Researcher: The target is an addiction module antidote protein of the HigA family from Photorhabdus, possibly just one domain of it: MRQAIVSHPGVMVSNMLEDLGVGVRQFAKNIGVTPATVSRFLSGKTALTPALAIQLSAALGSNPAFWMRLQTNYDLR

The starting design is an 84-residue minibinder: MSEKSEEELDLMIFAEFIDILVKYARKNPISKRKRRERRRRLRRIIEYLEYLIKKFSENPDVVAELKDAIESLKEFIEEEEEED

Here is the predicted structure of the unmutated complex.
């Protein structure tokens, strides 16, 4: 059980989407990836890749380095 | 790395993530009913951030970042309510 304020990047994005009322299919369309790819990422099953970091940055903001840093911080734990 | 350093990093990341959340919300219009529901959820996030500020009050850098996150959420909520 995780008590962390910060978790896997995919889980963090999933929680954000729930807070905003955005469905997985709509999000996949917004960022230009398949629903299957998004679903695996949001579940925390797959690591954030540089390609996905670029797509997340374009859709959600910030920059690819921030997204990659999120993944690195998670992996170092 | 100490437990305090790890928590400080987590809080800074969380604050930046709130900013990302607000920016995405501004880009994604939704119905008025869904906007009210979303604002309710965002207010609960503000309450949680206020709790974290009290819990970590001895760390001024963390407090500043969390206050900035709260301000971003409040500005979004207030602007949206004026439009509705």
């Amino acid at each position: 059980m995780r008590q962390a304020i910060v978790s896997h990047p995919g889980v963090m994005v999933s929680n954000m989407l729930e807070d905003l009322g955005v469905g997985v299919r709509q999000f996949a369309k917004n960022i230009g990836v398949t629903p299957a790819t998004v679903s695996r990422f949001l579940s925390g099953k797959t690591a954030l890749t540089p390609a996905l970091a670029i797509q997340l940055s374009a859709a959600l903001g910030s920059n690819p380095a921030f997204w990659m840093r999120l993944q690195t911080n998670y992996d170092l734990r | 790395m100490s437990e305090k350093s790890e928590e400080e990093l987590d809080l800074m990341i969380f604050a930046e993530f709130i900013d990302i959340l607000v920016k995405y919300a501004r880009k994604n219009p939704i119905s008025k009913r869904k906007r009210r529901e979303r604002r309710r959820r965002l207010r609960r996030i503000i309450e949680y951030l206020e709790y974290l500020i009290k819990k970590f009050s001895e760390n001024p850098d963390v407090v500043a970042e969390l206050k900035d996150a709260i301000e971003s959420l409040k500005e979004f909520i207030e602007e949206e309510e004026e439009e509705d």

How does it sit?

Modeller: Every structure and binding outcome here comes from prediction, and nothing is measured. The binder's first helix lays Phe17, Ile20, Leu21 and Tyr24 across a hydrophobic target surface that includes Met16, Leu20, Leu60, Phe66 and Trp67. Earlier in that helix, Glu6 and Asp10 form salt bridges with target Arg77. The second helix reaches target Asp19 and Leu20.

Researcher: Does F17D improve binding?

Modeller: No, predicted binding declines sharply. Binder Phe17 rests against target Met12, Val13, Met16, Trp67 and Leu70; with aspartate, no reliable bound arrangement emerges. Burying a short, charged side chain among these nonpolar groups is probably too costly.

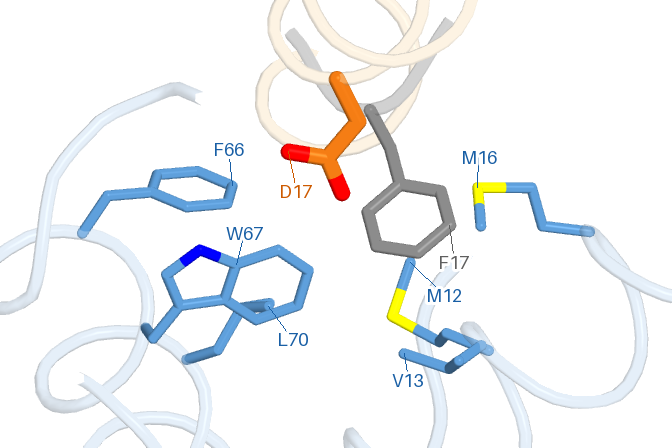
F17D overlaid on the earlier pose, with the old side chain gray, the new one orange, and target residues including Met12, Met16 and Trp67 blue. Here and below, any dashes link polar atoms that lie close in one sampled model; the discussion ignores those that don't recur across predictions.

Researcher: Does F14H make a better or a worse binder?

Modeller: A worse one, by prediction. Binder Phe14 leans on target Ile5, whereas histidine meets Met1, Ala4 and Met12 instead. Binder Leu11 also loses Ile5. The more polar ring seems a poorer cover for that hydrophobic residue, so Phe14 stays.

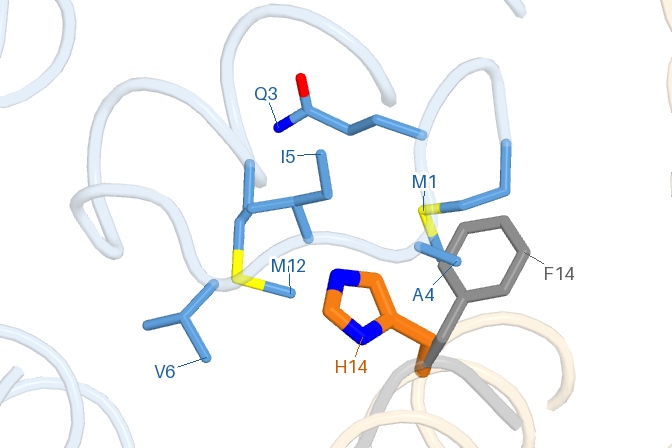
F14H beside target Met1, Ala4, Ile5 and Met12.

Researcher: Would you anticipate weaker binding with R41K?

Modeller: No, comparable binding is anticipated. Binder Arg41 hydrogen-bonds to the backbone of target Glu18 and Asp19. Lysine keeps the Glu18 bond and still lies against Asp19, which apparently suffices. With no gain, the mutation is left out.

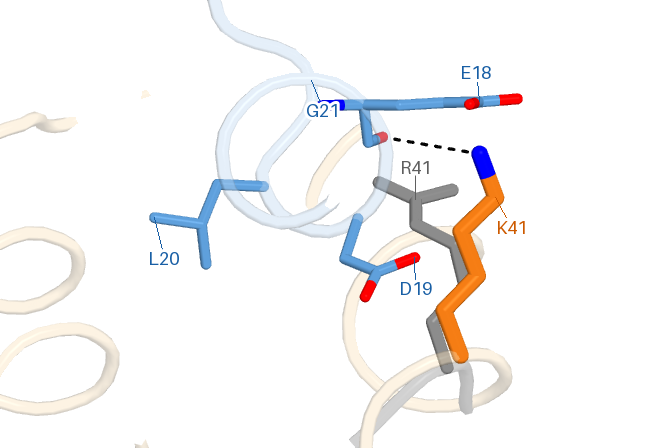
R41K near target Glu18 and Asp19.

Researcher: Would E16M destabilise the complex?

Modeller: No, predicted stability stays about the same. Methionine preserves binder Glu16's contact with target Phe66 but gives up its hydrogen bond to Ser62. That bond may be worth little, since water competes for such partners. Glu16 remains.

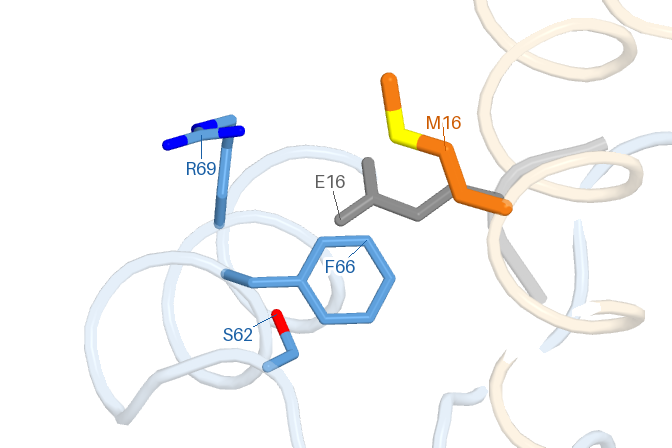
E16M beside target Ser62 and Phe66.

Researcher: Does binding drop with Y24M?

Modeller: Yes, it drops steeply in the prediction. Binder Tyr24 fits against target Leu20, Phe27, Ala59 and Leu60 and hydrogen-bonds to Asn30. The methionine variant has no dependable pose. It lacks both the broad ring and the hydroxyl, and either loss could matter.

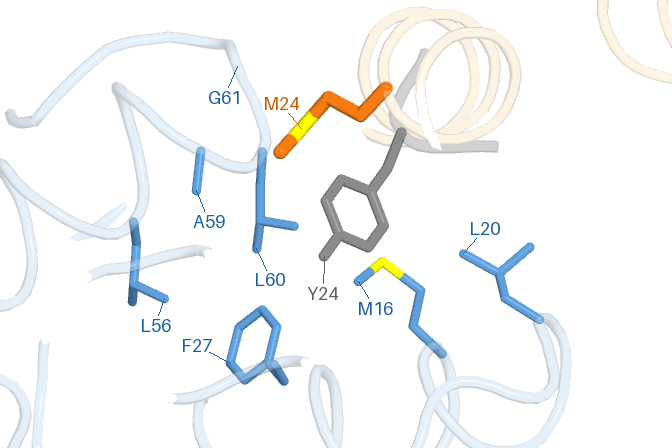
Y24M overlaid on the earlier pose, near target Leu20, Phe27, Ala59 and Leu60.

Researcher: Should I expect I20A to boost binding?

Modeller: No, expect a decline. Binder Ile20 touches target Leu60, Ser62, Phe66 and Trp67, while alanine reaches only Leu60. Binder Lys23 picks up target Gly61, but that seems insufficient to offset the unfilled space. The starting design is still the working design.

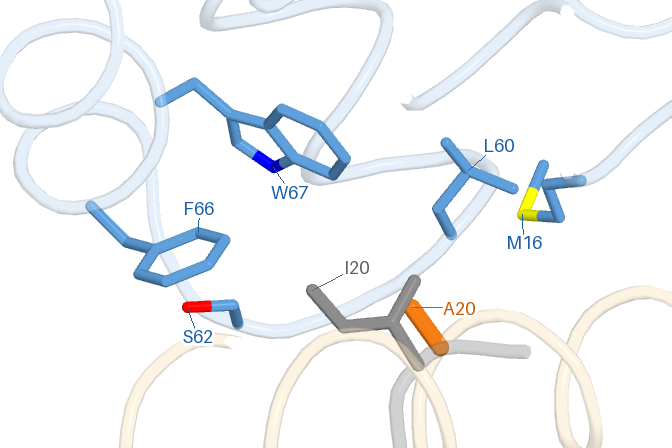
I20A facing target Leu60, Ser62, Phe66 and Trp67.

Researcher: Is binding improved by N28F?

Modeller: Yes, predicted binding improves. In the binder's loop, Asn28 hydrogen-bonds to target Asn30, and phenylalanine lies against that residue instead. Binder Lys27 gains a hydrogen bond to the target's Ala59 backbone, although some contacts go, including the Glu6 salt bridge. Covering surface may be worth more here than the old polar pairing. This becomes the working design.

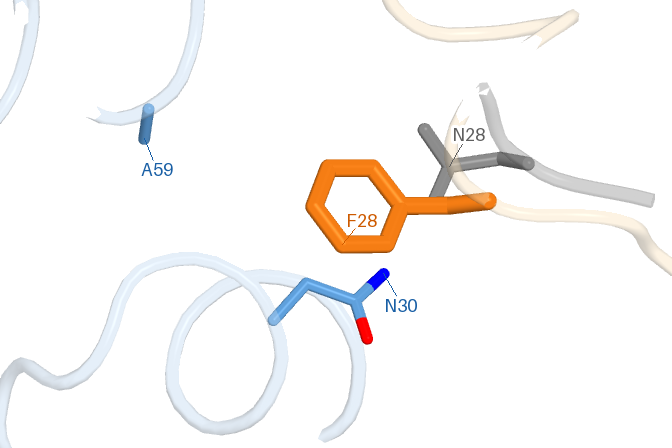
N28F beside target Asn30 and Ala59.

Researcher: Is the binder better or worse with L11A added?

Modeller: Better, according to the prediction. Binder Leu11 contacts target Ile5, which alanine only grazes. Binder Asp10 now reaches Ile5, and binder Phe17 regains target Met16 while losing Phe66 and Leu70. Less bulk may let the helix settle differently, but the contacts don't clearly explain the gain. L11A joins N28F in the working design.

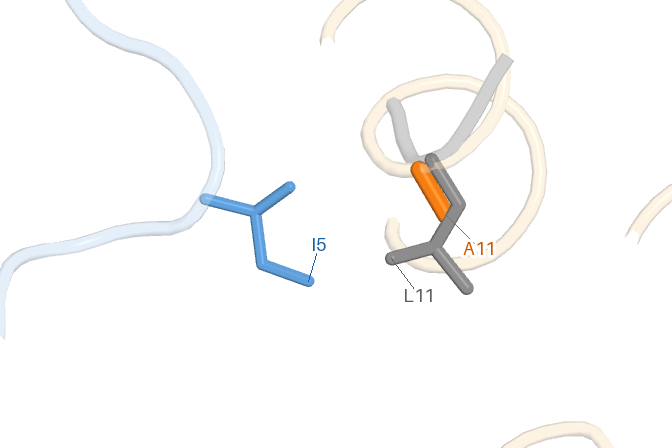
L11A next to target Ile5.

Researcher: Should I45R bind less well than the working design?

Modeller: No, it is expected to bind similarly. Binder Ile45 rests on target Asp19, and arginine makes a salt bridge with it. The attraction may only repay the cost of shedding water and fixing a flexible side chain. Ile45 is kept.

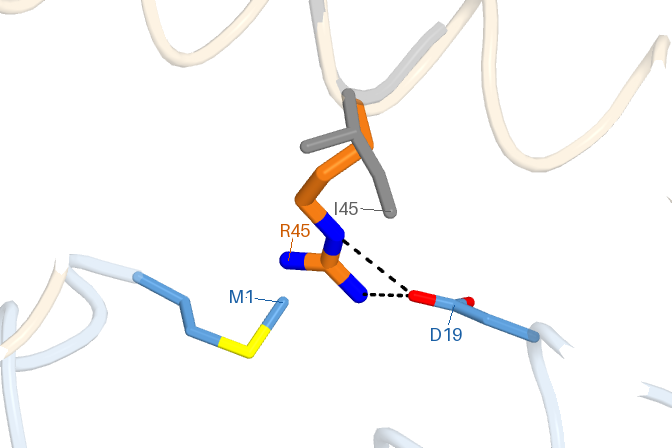
I45R near target Met1 and Asp19.

Researcher: Is F17W likely to destabilise the complex?

Modeller: No, computed stability is essentially unchanged. Tryptophan retains binder Phe17's contacts with target Met12, Val13, Met16 and Trp67 and adds Phe66. Meanwhile, binder Ile20 loses target Trp67 and binder Ile13 trades Leu70 for Phe66. The site seems to accept a larger aromatic ring without rewarding it, so Phe17 stays.

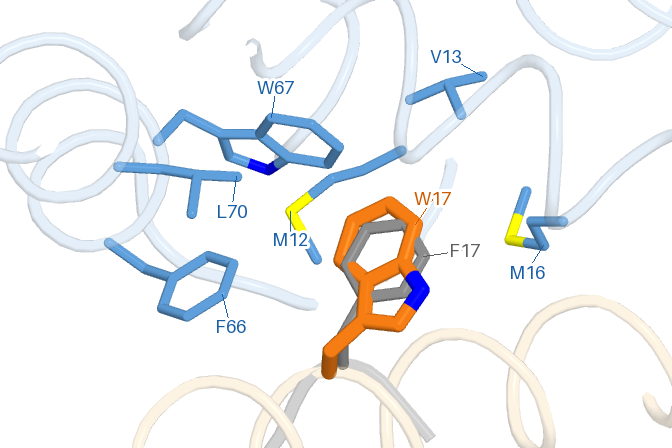
F17W among target Met12, Val13, Met16, Phe66 and Trp67.

Researcher: Does D10M lower binding?

Modeller: Yes, modelled binding falls. Like binder Asp10, methionine touches target Ile5 and Val6, but it cannot form the salt bridge with Arg77. Binder Leu52 and Phe56 also lose their hold on target Ile5. The negative charge probably helps position this end of the helix, and Asp10 is retained.

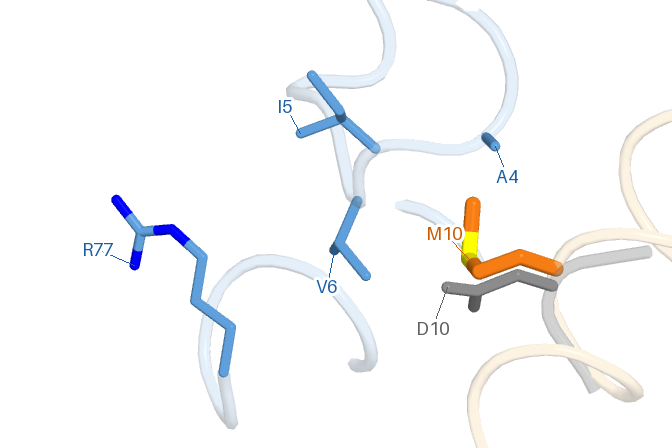
D10M beside target Ile5, Val6 and Arg77.

Researcher: Would I13L give binding a boost?

Modeller: Yes, a boost is predicted. Binder Ile13 contacts target Val6 and Leu70; leucine keeps Leu70 and exchanges Val6 for Phe66 and Asn73. Binder Glu6 recovers its salt bridge with target Arg77, and binder Asp10 gains a hydrogen bond to Asn73. Leucine branches farther from the backbone, which may fit this surface better, and it also favors helices. The working design takes on I13L.

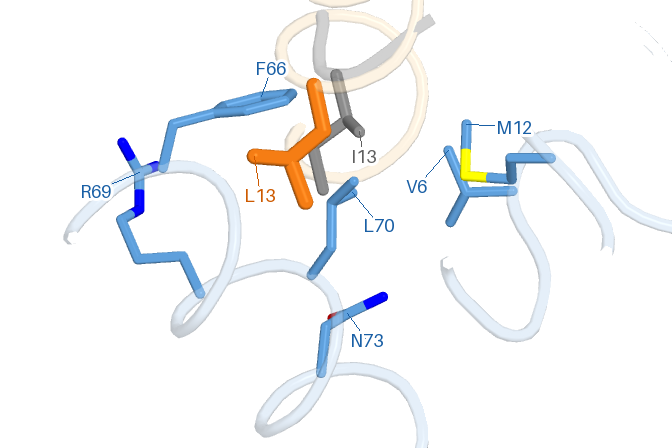
I13L near target Val6, Phe66, Leu70 and Asn73.

Researcher: Does R38Q improve on that?

Modeller: No, predicted binding is on a par. Glutamine keeps binder Arg38's contact with target Leu20 and adds a hydrogen bond to its backbone, while binder Arg41 loses its bond to the target's Asp19 backbone. These changes may cancel, and Arg38 remains.

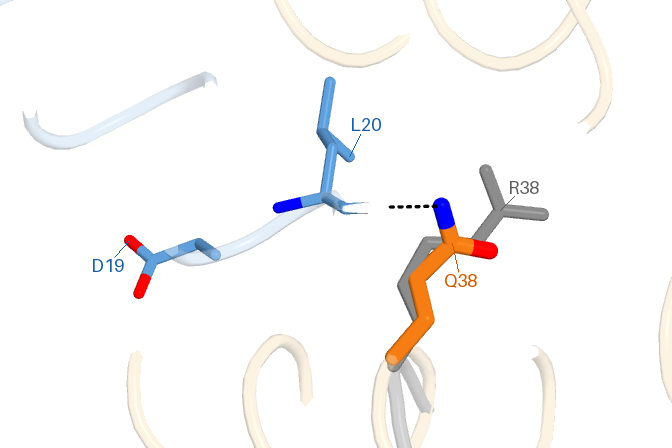
R38Q beside target Asp19 and Leu20.

Researcher: Does L13E make it a better or a worse binder?

Modeller: A far worse one, as modelled. Glutamate still touches target Leu70 and hydrogen-bonds to Asn73, but it gives up binder Leu13's contact with Phe66. Binder Asp10 also loses its own bond to Asn73. A charge against this largely nonpolar patch probably costs much more than the new bond returns.

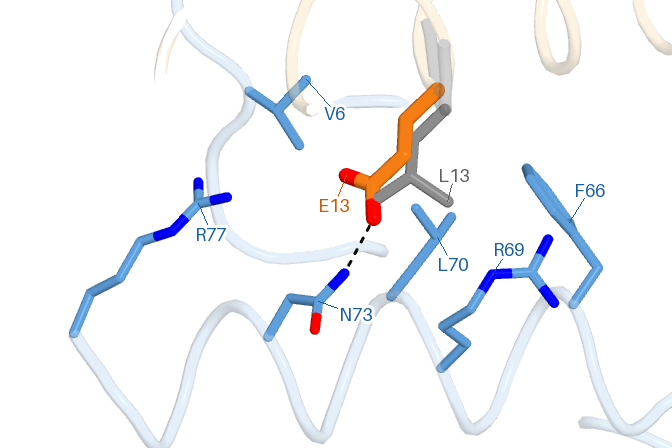
L13E facing target Phe66, Leu70 and Asn73.

Researcher: Would you anticipate E6R weakening binding?

Modeller: No, similar binding is anticipated. Arginine loses binder Glu6's salt bridge with target Arg77 but still lies against it. Even reversing the charge is tolerated, suggesting that this pairing near the binder's tip contributes little. Glu6 stays.

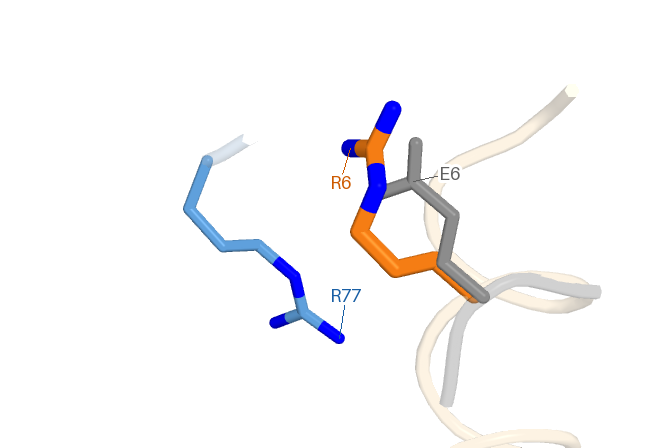
E6R next to target Arg77.

Researcher: Would L13F destabilise the complex?

Modeller: Yes, the complex is predicted to be less stable. Phenylalanine keeps binder Leu13's contacts with target Phe66, Leu70 and Asn73 and adds Arg69, so the contacts alone don't explain the decline. The rigid ring may fit less comfortably than leucine.

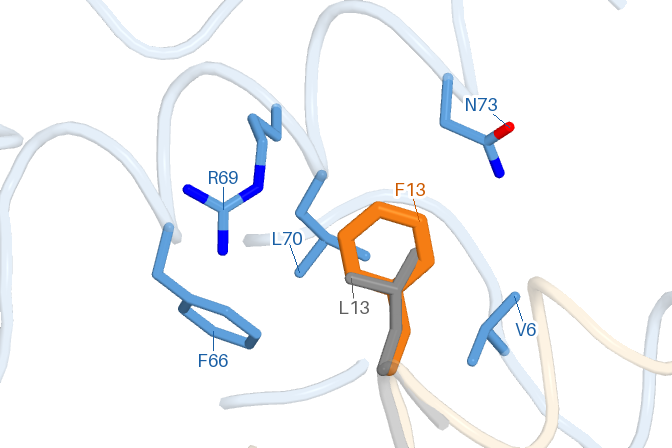
L13F among target Phe66, Arg69, Leu70 and Asn73.

Researcher: Which design is best overall?

Modeller: The one carrying N28F, L11A and I13L. It is predicted to bind far better than the starting design, with a confidently modelled interface.

Its sequence is: MSEKSEEELDAMLFAEFIDILVKYARKFPISKRKRRERRRRLRRIIEYLEYLIKKFSENPDVVAELKDAIESLKEFIEEEEEED

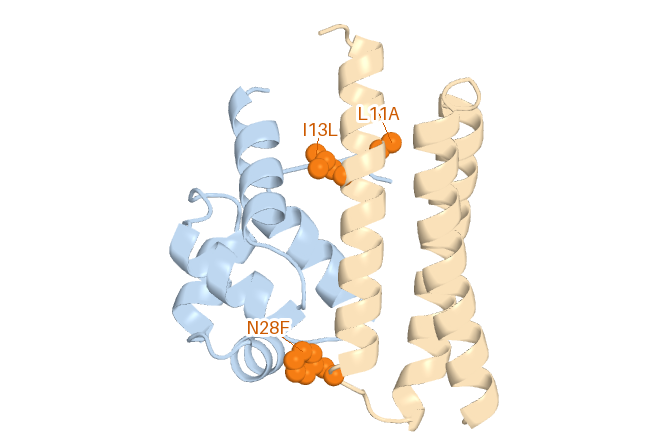
The final complex, with the target pale blue, the binder pale orange, and the side chains changed by L11A, I13L and N28F as orange spheres.

Researcher: What does this target want from a binder?

Modeller: The predictions favor a helix with a well-fitted hydrophobic face. On the binder, that means phenylalanine or tryptophan at 17 against target Met12, Met16 and Trp67, and tyrosine at 24 against target Leu20, Phe27 and Leu60. Position 20 needs the bulk of isoleucine, and position 13 does best with leucine against target Phe66 and Leu70.

Around that core, they favor aspartate at binder position 10 for target Arg77, a small alanine at 11, and phenylalanine at 14 and 28. Binder positions 6, 16, 38, 41 and 45 tolerate the replacements tried, without benefit.

They argue against negative charge at binder positions 13 and 17, methionine at 10 or 24, histidine at 14, alanine at 20 and phenylalanine at 13. An extra contact or salt bridge does not by itself bring better predicted binding.